# Designing an antibody Fv against a bacterial proteic killer suppression protein

An arginine in a loop of the bacterial proteic killer suppression protein is the most distinctive residue of this site, with the heavy-chain loops of an antibody Fv gathered around it. All structures and outcomes here are computed predictions, and none has been tested by experiment.

Target sequence: MEVEFKNKKLQKCYEIHSKGVREFGDVVASKYILRINTIMAASNIDELNRMPVIRCHPLHGNREGQYAINLTGQMRLIFTLDGDKLQIAKIEEVSKHYDG

Starting Fv: VH: QVQLQQPGAELVMPGASVKLSCKASGYTFTDYSMHWVKQRPGEGLEWIGEIWTESGYTNDNQKFKGKATLTVDKSSSTAYMQLSSLTSEDSAVYYCARTPIYAEDNVAMDYWGQGTSVTVSS VL: DIQMTQSPSSLSASLGGKVTITCKASQDIGNYLAWYQHKPGKGPRLLIHYTSTLEPGIPSRFSGSGSGRDYSFSISNLEPVDIATYYCLQYLVGFTFGAGTKLELK

Here is the predicted structure of the unmutated complex.
């Protein structure tokens, strides 16, 4: 899939590991890069949904249209889909998990 | 104490449907997804599908598409699997099992019910 | 789909002995492999995840190793309580169990 970033800070955290460490801490920064590489390697959202370890799933309620992927037990990567065939993943935020 | 409570047995007629239940207790139901797994007599384990308990989103094994339908009732902390158009090949033990939604590398099913034995009578 | 070939289908071993069970995947599964113990009348019990990480409360006489497509599970110092059927599970893409290995004590 193609990947876009909501802002330059999120893009630099992917491109430069030390900036990700400063922003998220070491463990989350490493998972952030790994998960974005996983998104890039996937052909479509259904392929991501079939990978158990990343826990890719759609969100609902006030986050309708967003997807989540796990970074750690408490941290997740939020992205949206774009393009005519939903082939573009736009990285929106790194957030702490909240129940419902 | 974590529990996944399943009925011990169901006797059903060919061509009918059955709705199996899995009642969770001792943990926050919506922090875990629920899986269903089939085991025919003398055979191994076969994954049917997984449901995200908060949203109702499902990830299903294509082999069971049209056979198994997964649902949840959050208010009763209960997961359900409906099996349709029953045949003798559907006679098996069916397990529910959970996985943390927000796990990292440990996404194997970490707790299982004791199973429901479904017998499709001729 | 990822296929799992588990060997052997059955084992017979002596108390205090050691057994090894193998699973081979049809493709590289990146160490996303678990081992389960299944006793009659009970639900399966998770023993090991991510190839070699023991679950809390699992005795250290259980071990796992491997990489790529080739994975092994061992039980040392066999006890009567180890009589069960053992399954591997891959969880890289979907969930696929091995066919199982029935362990009996002599």
């Amino acid at each position: 899939m193609e990947v876009e970033f909501k802002n330059k800070k999120l893009q630099k955290c992917y491109e430069i590991h030390s900036k990700g460490v400063r922003e998220f801490g070491d463990v989350v920064a490493s998972k952030y890069i790994l998960r974005i590489n996983t998104i890039m390697a996937a052909s479509n959202i259904d392929e991501l949904n079939r990978m158990p370890v990343i826990r890719c799933h759609p969100l609902h309620g006030n986050r309708e249209g967003q997807y989540a992927i796990n970074l750690t037990g408490q941290m997740r990567l939020i992205f949206t889909l774009d393009g005519d065939k939903l082939q573009i993943a736009k990285i929106e935020e790194v957030s702490k998990h909240y129940d419902g | 104490q974590v529990q996944l409570q399943q009925p011990g047995a169901e006797l059903v007629m060919p061509g009918a449907s059955v709705k199996l239940s899995c009642k969770a207790s001792g943990y926050t139901f919506t922090d875990y997804s629920m899986h269903w797994v089939k085991q025919r007599p003398g055979e191994g384990l076969e994954w049917i599908g997984e449901i995200w308990t908060e949203s109702g989103y499902t990830n299903d094994n294509q082999k069971f598409k049209g056979k198994a339908t997964l649902t949840v009732d959050k208010s009763s902390s209960t997961a359900y699997m409906q099996l349709s158009s029953l045949t003798s090949e559907d006679s098996a033990v069916y397990y529910c099992a959970r996985t943390p939604i927000y796990a990292e590398d440990n996404v194997a099913m970490d707790y299982w019910g004791q199973g429901t034995s479904v017998t499709v009578s001729s | 789909d990822i296929q799992m070939t588990q060997s052997p289908s059955s084992l017979s071993a002596s108390l205090g002995g050691k057994v090894t069970i193998t699973c081979k995947a049809s493709q590289d599964i990146g160490n996303y492999l678990a081992w389960y113990q299944h006793k009659p009348g009970k639900g399966p019990r998770l023993l090991i995840h991510y190839t070699s990480t023991l679950e809390p409360g699992i005795p250290s006489r259980f071990s796992g190793s491997g990489s790529g497509r080739d994975y092994s599970f061992s039980i040392s110092n066999l006890e009567p309580v180890d009589i069960a059927t053992y399954y591997c599970l891959q969880y890289l893409v979907g969930f696929t169990f091995g066919a199982g290995t029935k362990l009996e004590l002599k």

Numbering runs sequentially along each chain and follows no antibody scheme. Binder residues are marked VH or VL, and unmarked residues belong to the target.

The arginine is Arg55. In the starting design it forms a salt bridge with VH Glu50 and hydrogen bonds with VH Ser33 and the CDR-H3 backbone. CDR-H2 reaches Asn49, His57, Pro58 and His60, while CDR-H3 extends to Lys31, Asn70, Arg76 and His97. VL meets a helical patch made of Arg50, Pro52 and Val53. Each trial is made on, and compared with, the best design so far, called the current lead.

## Trial 1

Q: What happens with VH p.Ala103Asn and VL p.Tyr91Ile/p.Val93Glu?

A: The combination is predicted to be strongly deleterious, and the starting design remains the current lead. In that design, the backbone of VH Ala103 hydrogen-bonds to Asn70, VL Tyr91 covers Pro52 and Val53, and VL Val93 rests against Arg50. The variant has no reliable modelled placement, so its contacts are unknown. Removing an aromatic ring from the nonpolar patch could be costly, but no single swap can be blamed.

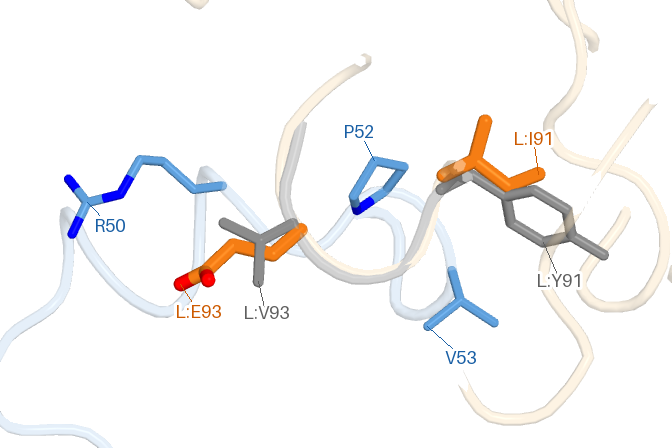
VL p.Tyr91Ile/p.Val93Glu is shown with Arg50, Pro52 and Val53, with old side chains gray, new ones orange and target residues blue, as in all close-ups. Dashes in these pictures mark polar contacts in a single prediction; the text counts only contacts that most of the models share.

## Trial 2

Q: How does the design respond to VH p.Asp31Tyr/p.Ser33Arg/p.Pro100Arg?

A: Computed binding goes down sharply, and the swaps are dropped. Beforehand, VH Asp31 only grazes His97, while VH Ser33 and the backbone of VH Pro100 hydrogen-bond to Arg55. No dependable complex emerges afterward. Two long, positive side chains beside a target arginine could bring both crowding and repulsion, although this trial cannot separate their effects from that of the tyrosine.

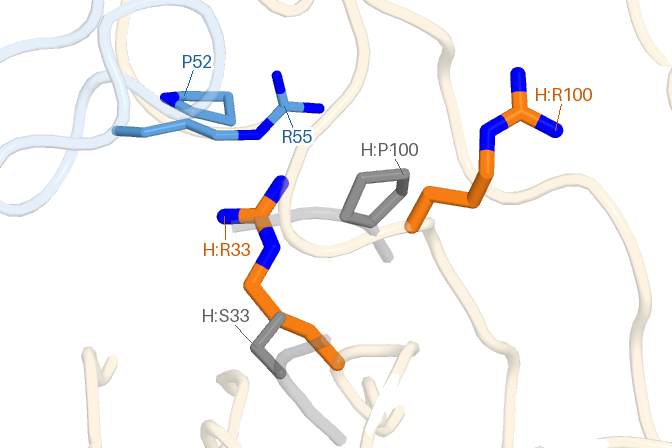
VH p.Ser33Arg/p.Pro100Arg is drawn with Pro52 and Arg55.

## Trial 3

Q: What follows from VH p.Thr99Gln/p.Tyr102Leu together with VL p.Tyr32Lys?

A: This set is computed to be highly unfavorable, so the current lead stands. There, VH Thr99 lies against Arg55, VH Tyr102 hydrogen-bonds to Arg76 and contacts His97, and VL Tyr32 leans on Val53. The variant's position on the target is uncertain. It gives up two rings, lengthens a side chain next to Arg55 and brings a charge toward a valine, and any of these could contribute.

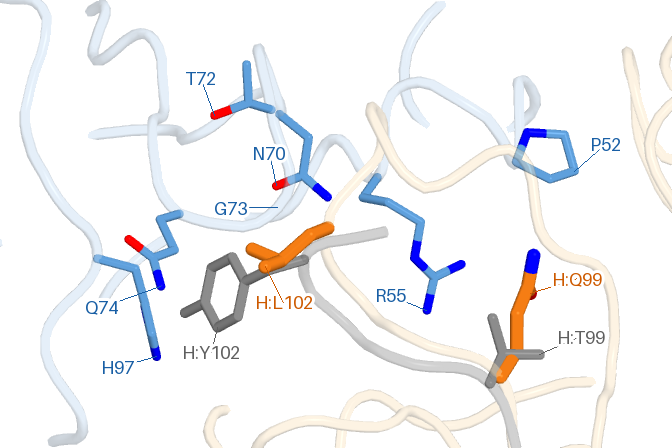
VH p.Thr99Gln/p.Tyr102Leu is overlaid on the earlier design's pose, with Pro52, Arg55, Asn70, Thr72, Gly73, Gln74 and His97.

## Trial 4

Q: What is the effect of VH p.Ser33Thr in CDR-H1?

A: The swap is predicted to be beneficial, and the variant becomes the current lead. Threonine keeps a hydroxyl and the hydrogen bond to Arg55. Its added methyl group may fill a little space or steady that hydroxyl. Elsewhere, VH Tyr57 shifts its packing from Asn49 to His57, and VH Tyr102 loses its hydrogen bond to Arg76, which suggests that this bond is dispensable.

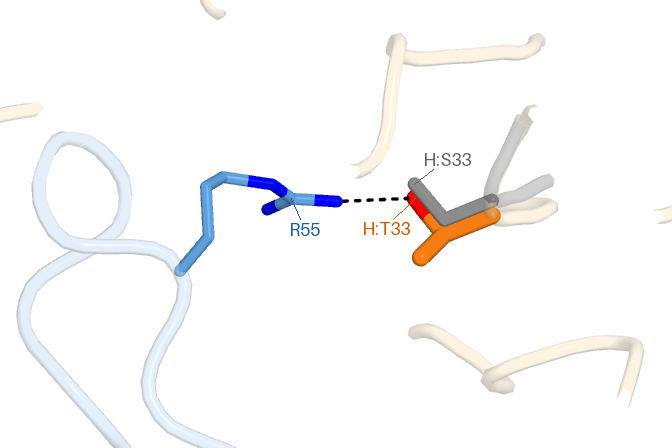
VH p.Ser33Thr appears beside Arg55.

## Trial 5

Q: What does VH p.Trp52Glu do in CDR-H2?

A: Computed binding falls steeply, and tryptophan stays. Its broad ring lies against Arg55 and His57 and also hydrogen-bonds to His57. With glutamate, the Fv finds no well-defined position on the target. An acid might seem a natural partner for arginine, but VH Glu50 already supplies one. The likely need here is a flat surface against the guanidinium and imidazole groups, which glutamate cannot offer.

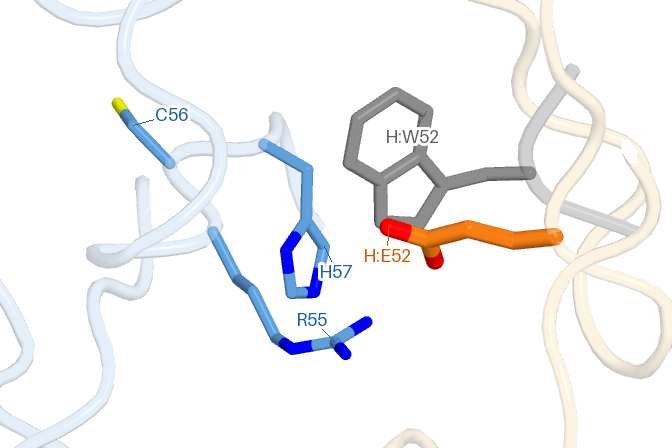
VH p.Trp52Glu is shown with Arg55, Cys56 and His57.

## Trial 6

Q: How does VL p.Phe95Leu in CDR-L3 fare?

A: It is computed to be unfavorable and is not kept. Leucine still contacts Pro52, as phenylalanine does, but CDR-H3 changes: VH Val107 loses its packing against Pro52 and Val53, and VH Glu104 loses a hydrogen bond to the Gly73 backbone. The larger ring may therefore support the neighboring heavy-chain loop as well as touching the target.

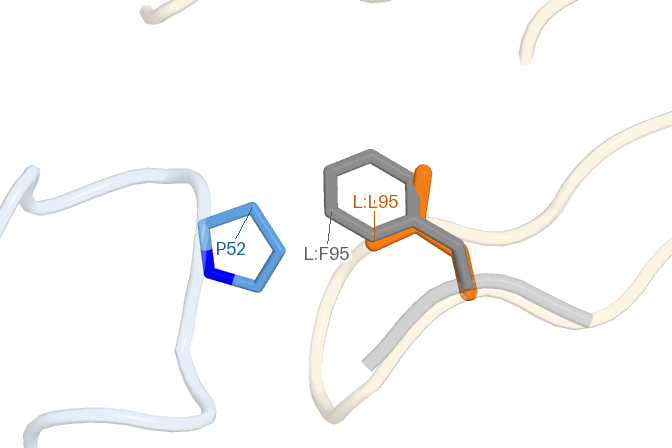
VL p.Phe95Leu is drawn next to Pro52.

## Trial 7

Q: What comes of VH p.Ser55Ile in CDR-H2?

A: The swap is predicted to be neutral, and the current lead keeps its serine. Serine touches His60, whereas isoleucine reaches both His60 and Pro58. The position seems to have room for a larger nonpolar group, but the extra contact brings no clear computed gain.

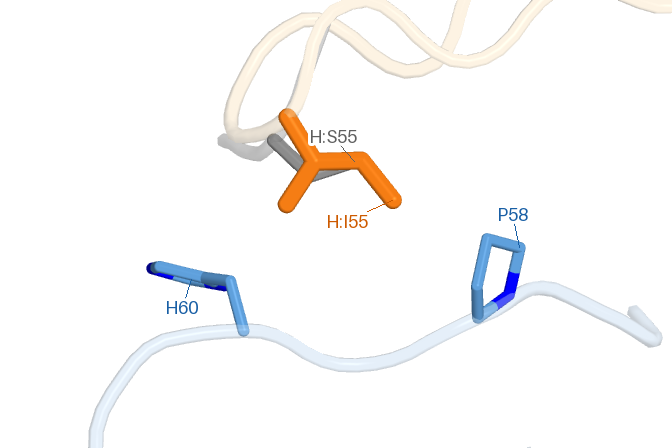
VH p.Ser55Ile appears with Pro58 and His60.

## Trial 8

Q: What happens when CDR-H2 carries VH p.Tyr57Asn?

A: Computed binding goes down, so tyrosine is retained. Tyrosine hydrogen-bonds to Asn49 while lying against His57 and Pro58. Asparagine manages only a glancing contact with Pro58, and the bond from VH Glu104 to the Gly73 backbone also disappears. Asparagine can form hydrogen bonds, but it is probably too short to reach Asn49 and has no ring to cover the loop.

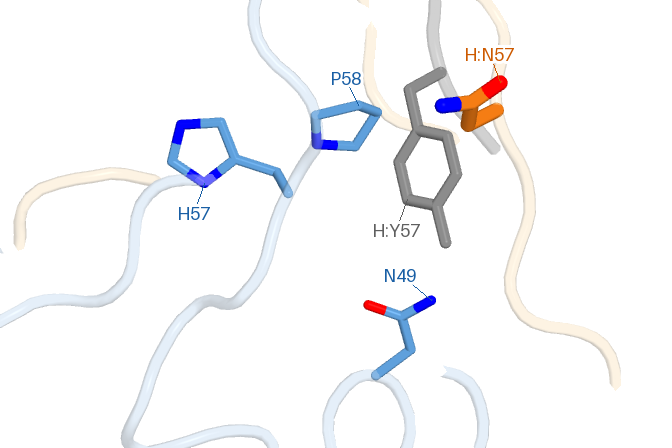
VH p.Tyr57Asn is shown with Asn49, His57 and Pro58.

## Trial 9

Q: What is the result of VH p.Asn59Asp, also in CDR-H2?

A: This swap is predicted to be deleterious and is discarded. Asparagine hydrogen-bonds to the backbone of Asn49, while aspartate scarcely reaches that residue. The two are nearly the same shape, so chemistry is the probable cause. An amide can donate a hydrogen bond to a backbone carbonyl, and a carboxylate cannot.

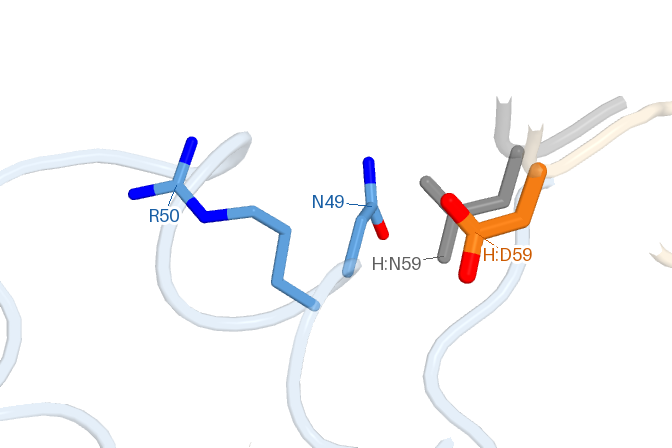
VH p.Asn59Asp is drawn with Asn49 and Arg50.

## Trial 10

Q: How does the interface respond to VH p.Tyr57Leu?

A: Leucine is computed to be strongly unfavorable, leaving the current lead in place. It preserves the packing against Pro58 but loses the hydrogen bond to Asn49 and the contact with His57. VH Glu54 also comes away from His60. Taken with the asparagine result, this suggests that the position needs tyrosine's combination of reach, ring and hydroxyl. The contacts do not clearly explain why leucine costs more than asparagine.

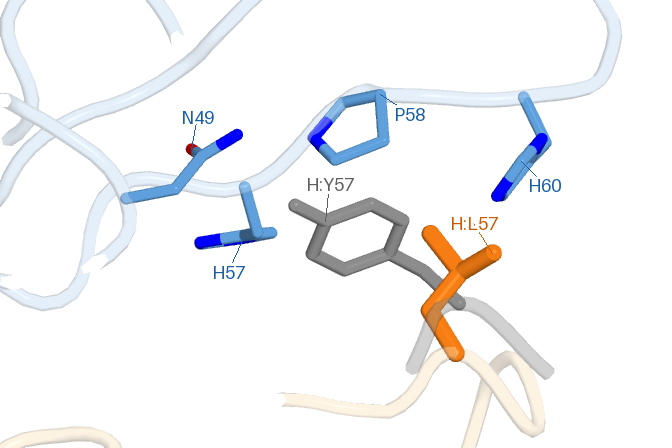
VH p.Tyr57Leu appears with Asn49, His57, Pro58 and His60.

## Trial 11

Q: What does VH p.Val107Ile do in CDR-H3?

A: Computed binding decreases, and valine stays. Valine fits against Pro52, Val53 and Arg55. Isoleucine holds on to Pro52 and Val53 but loses Arg55, and the hydrogen bond from the VH Pro100 backbone to Arg55 goes too. One extra carbon seems enough to disturb the fit of the loop around the arginine.

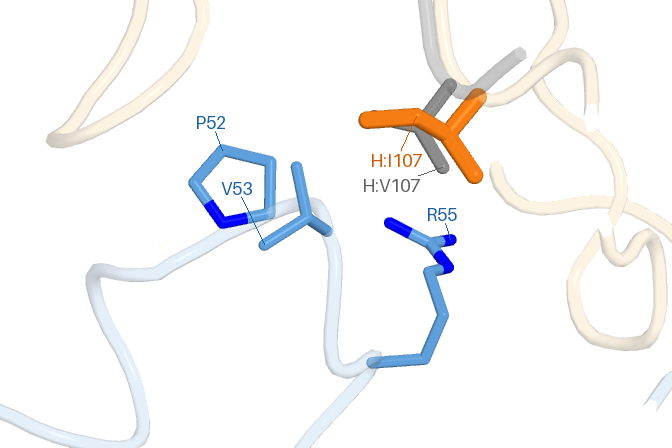
VH p.Val107Ile is shown with Pro52, Val53 and Arg55.

## Trial 12

Q: What follows from VH p.Trp52Arg/p.Tyr57Ser with VL p.Leu92Val?

A: Together they are predicted to be severely deleterious, and none is carried forward. In the current lead, VH Trp52 and VH Tyr57 cover the Arg55 to Pro58 loop and hydrogen-bond to His57 and Asn49, respectively. VL Leu92 only brushes Arg50, Met51 and Pro52. The variant yields no trustworthy binding arrangement. Earlier single swaps make the loss of the two rings a plausible cause, and a new positive charge near Arg55 may add to it, but the effects are not isolated.

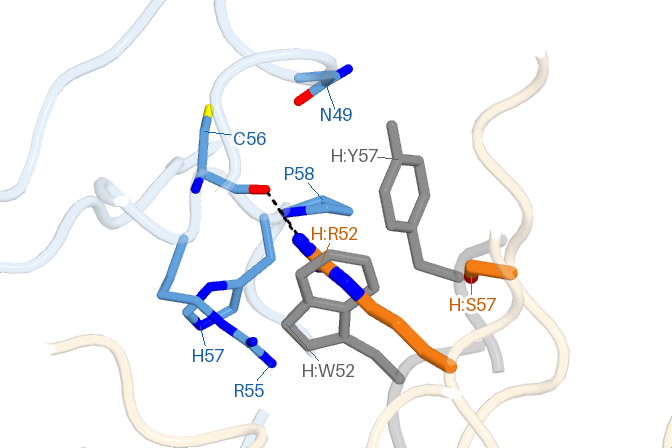
VH p.Trp52Arg/p.Tyr57Ser is drawn with Asn49, Arg55, Cys56, His57 and Pro58.

## Trial 13

Q: What is the effect of VH p.Thr99Ser in CDR-H3?

A: Computed binding goes up, and this variant takes over as the current lead. Threonine makes only marginal contact with Arg55 at this stage, and so does serine, so the contacts do not explain the gain. Removing a methyl group may ease crowding at the base of the loop.

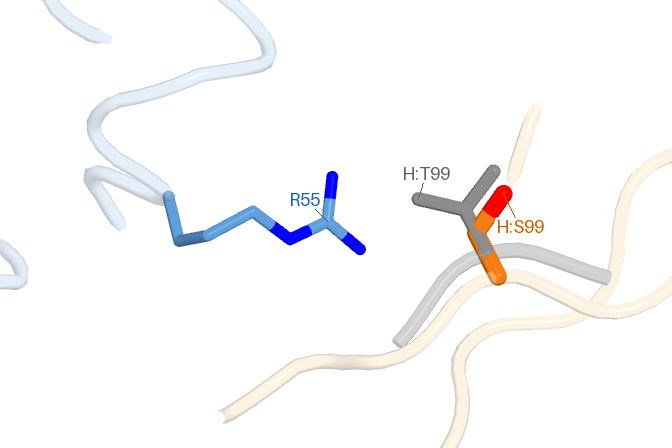
VH p.Thr99Ser appears beside Arg55.

## Trial 14

Q: How does VH p.Trp52Tyr/p.Tyr102Phe fare alongside VL p.Gly94Leu?

A: The combination is computed to be favorable, and all three swaps enter the current lead. VH Tyr52 lies against Arg55 and His57 as tryptophan does, consistent with a need for an aromatic face. VH Phe102 keeps the contact with His97, and the hydroxyl it lacks has already lost its bond to Arg76. VL Leu94 preserves the backbone-to-backbone hydrogen bond with Arg50 and adds packing against that residue.

Elsewhere, VH Ser99 gains a hydrogen bond to Arg55, and the framework residue VL Asp1 forms a salt bridge with Arg50. VH Glu104 gives up its packing against Thr72 and forms a salt bridge with Lys31. No one swap can be credited with the improvement.

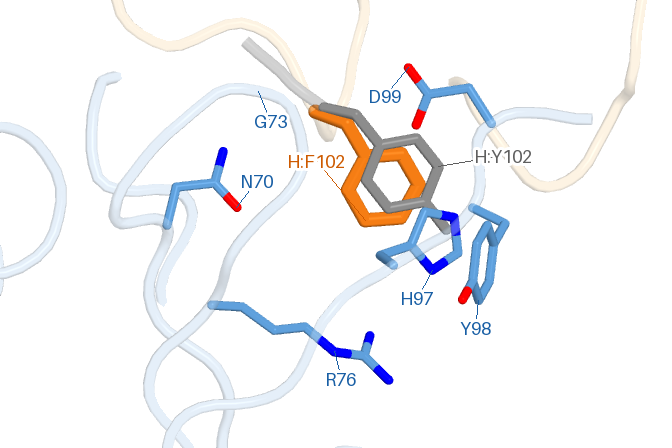
VH p.Tyr102Phe is shown with Asn70, Gly73, Arg76, His97, Tyr98 and Asp99.

## Trial 15

Q: What happens with VL p.Leu94Pro in CDR-L3?

A: Proline is predicted to be highly deleterious, and leucine is kept. Leucine both rests against Arg50 and shares a backbone hydrogen bond with it, whereas the proline variant cannot be placed on the target with confidence. Proline has no backbone NH and restricts the shape of the loop, and either feature could break that bond. Glycine and leucine both allow it, which points to the backbone as the problem.

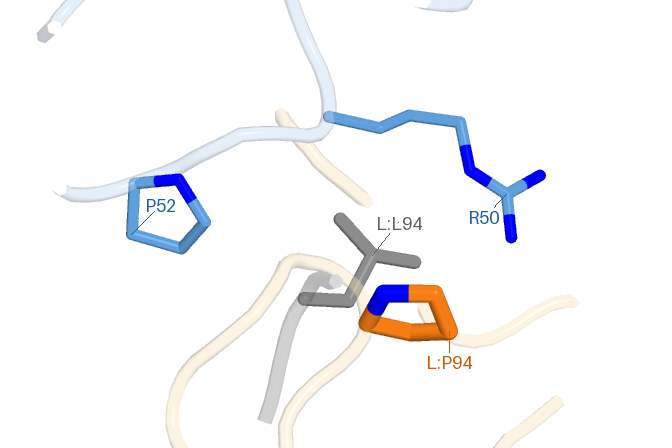
VL p.Leu94Pro is overlaid on the earlier design's pose, with Arg50 and Pro52.

## The resulting design

The best design overall comes from trial 14 and carries VH p.Ser33Thr/p.Trp52Tyr/p.Thr99Ser/p.Tyr102Phe and VL p.Gly94Leu. It is predicted to bind far better than the starting Fv, and its interface is modelled with confidence.

Final Fv: VH: QVQLQQPGAELVMPGASVKLSCKASGYTFTDYTMHWVKQRPGEGLEWIGEIYTESGYTNDNQKFKGKATLTVDKSSSTAYMQLSSLTSEDSAVYYCARSPIFAEDNVAMDYWGQGTSVTVSS VL: DIQMTQSPSSLSASLGGKVTITCKASQDIGNYLAWYQHKPGKGPRLLIHYTSTLEPGIPSRFSGSGSGRDYSFSISNLEPVDIATYYCLQYLVLFTFGAGTKLELK

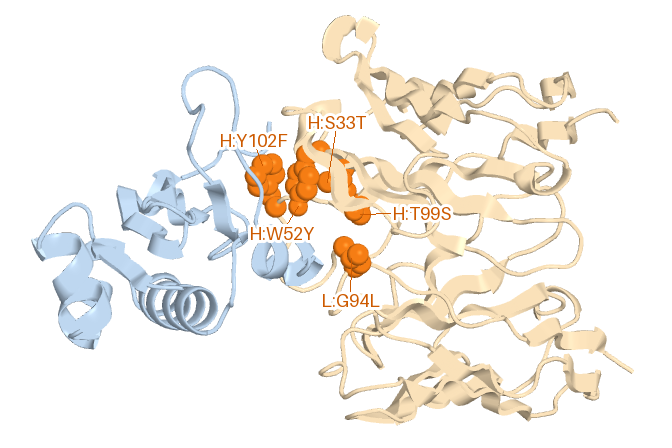
The whole final complex is shown with the target pale blue, the binder pale orange and the side chains that differ from the start as orange spheres.

## What this target wants from a binder

The predictions favor a close fit around Arg55. It is built from small hydroxyl side chains at VH 33 and VH 99, the acid of VH Glu50, the backbone of VH Pro100, an aromatic ring at VH 52 and a compact valine at VH 107. Toward Asn49 and Pro58, they favor tyrosine at VH 57 and a hydrogen-bond donor, asparagine, at VH 59.

On the helical patch, the best design covers Pro52 and Val53 with VL Phe95, VL Tyr32 and VL Tyr91, though only the first was tested alone. VL Leu94 meets Arg50 through both backbone and side chain. Farther out, VH Phe102 contacts His97, VH Glu104 pairs with Lys31 and Arg35, and VL Asp1 pairs with Arg50.

The predictions argue against glutamate at VH 52, shorter non-aromatic side chains at VH 57, aspartate at VH 59, extra bulk at VH 107, leucine at VL 95 and proline at VL 94. Positive charges near Arg55 are also suspect, although they appear only in combined swaps.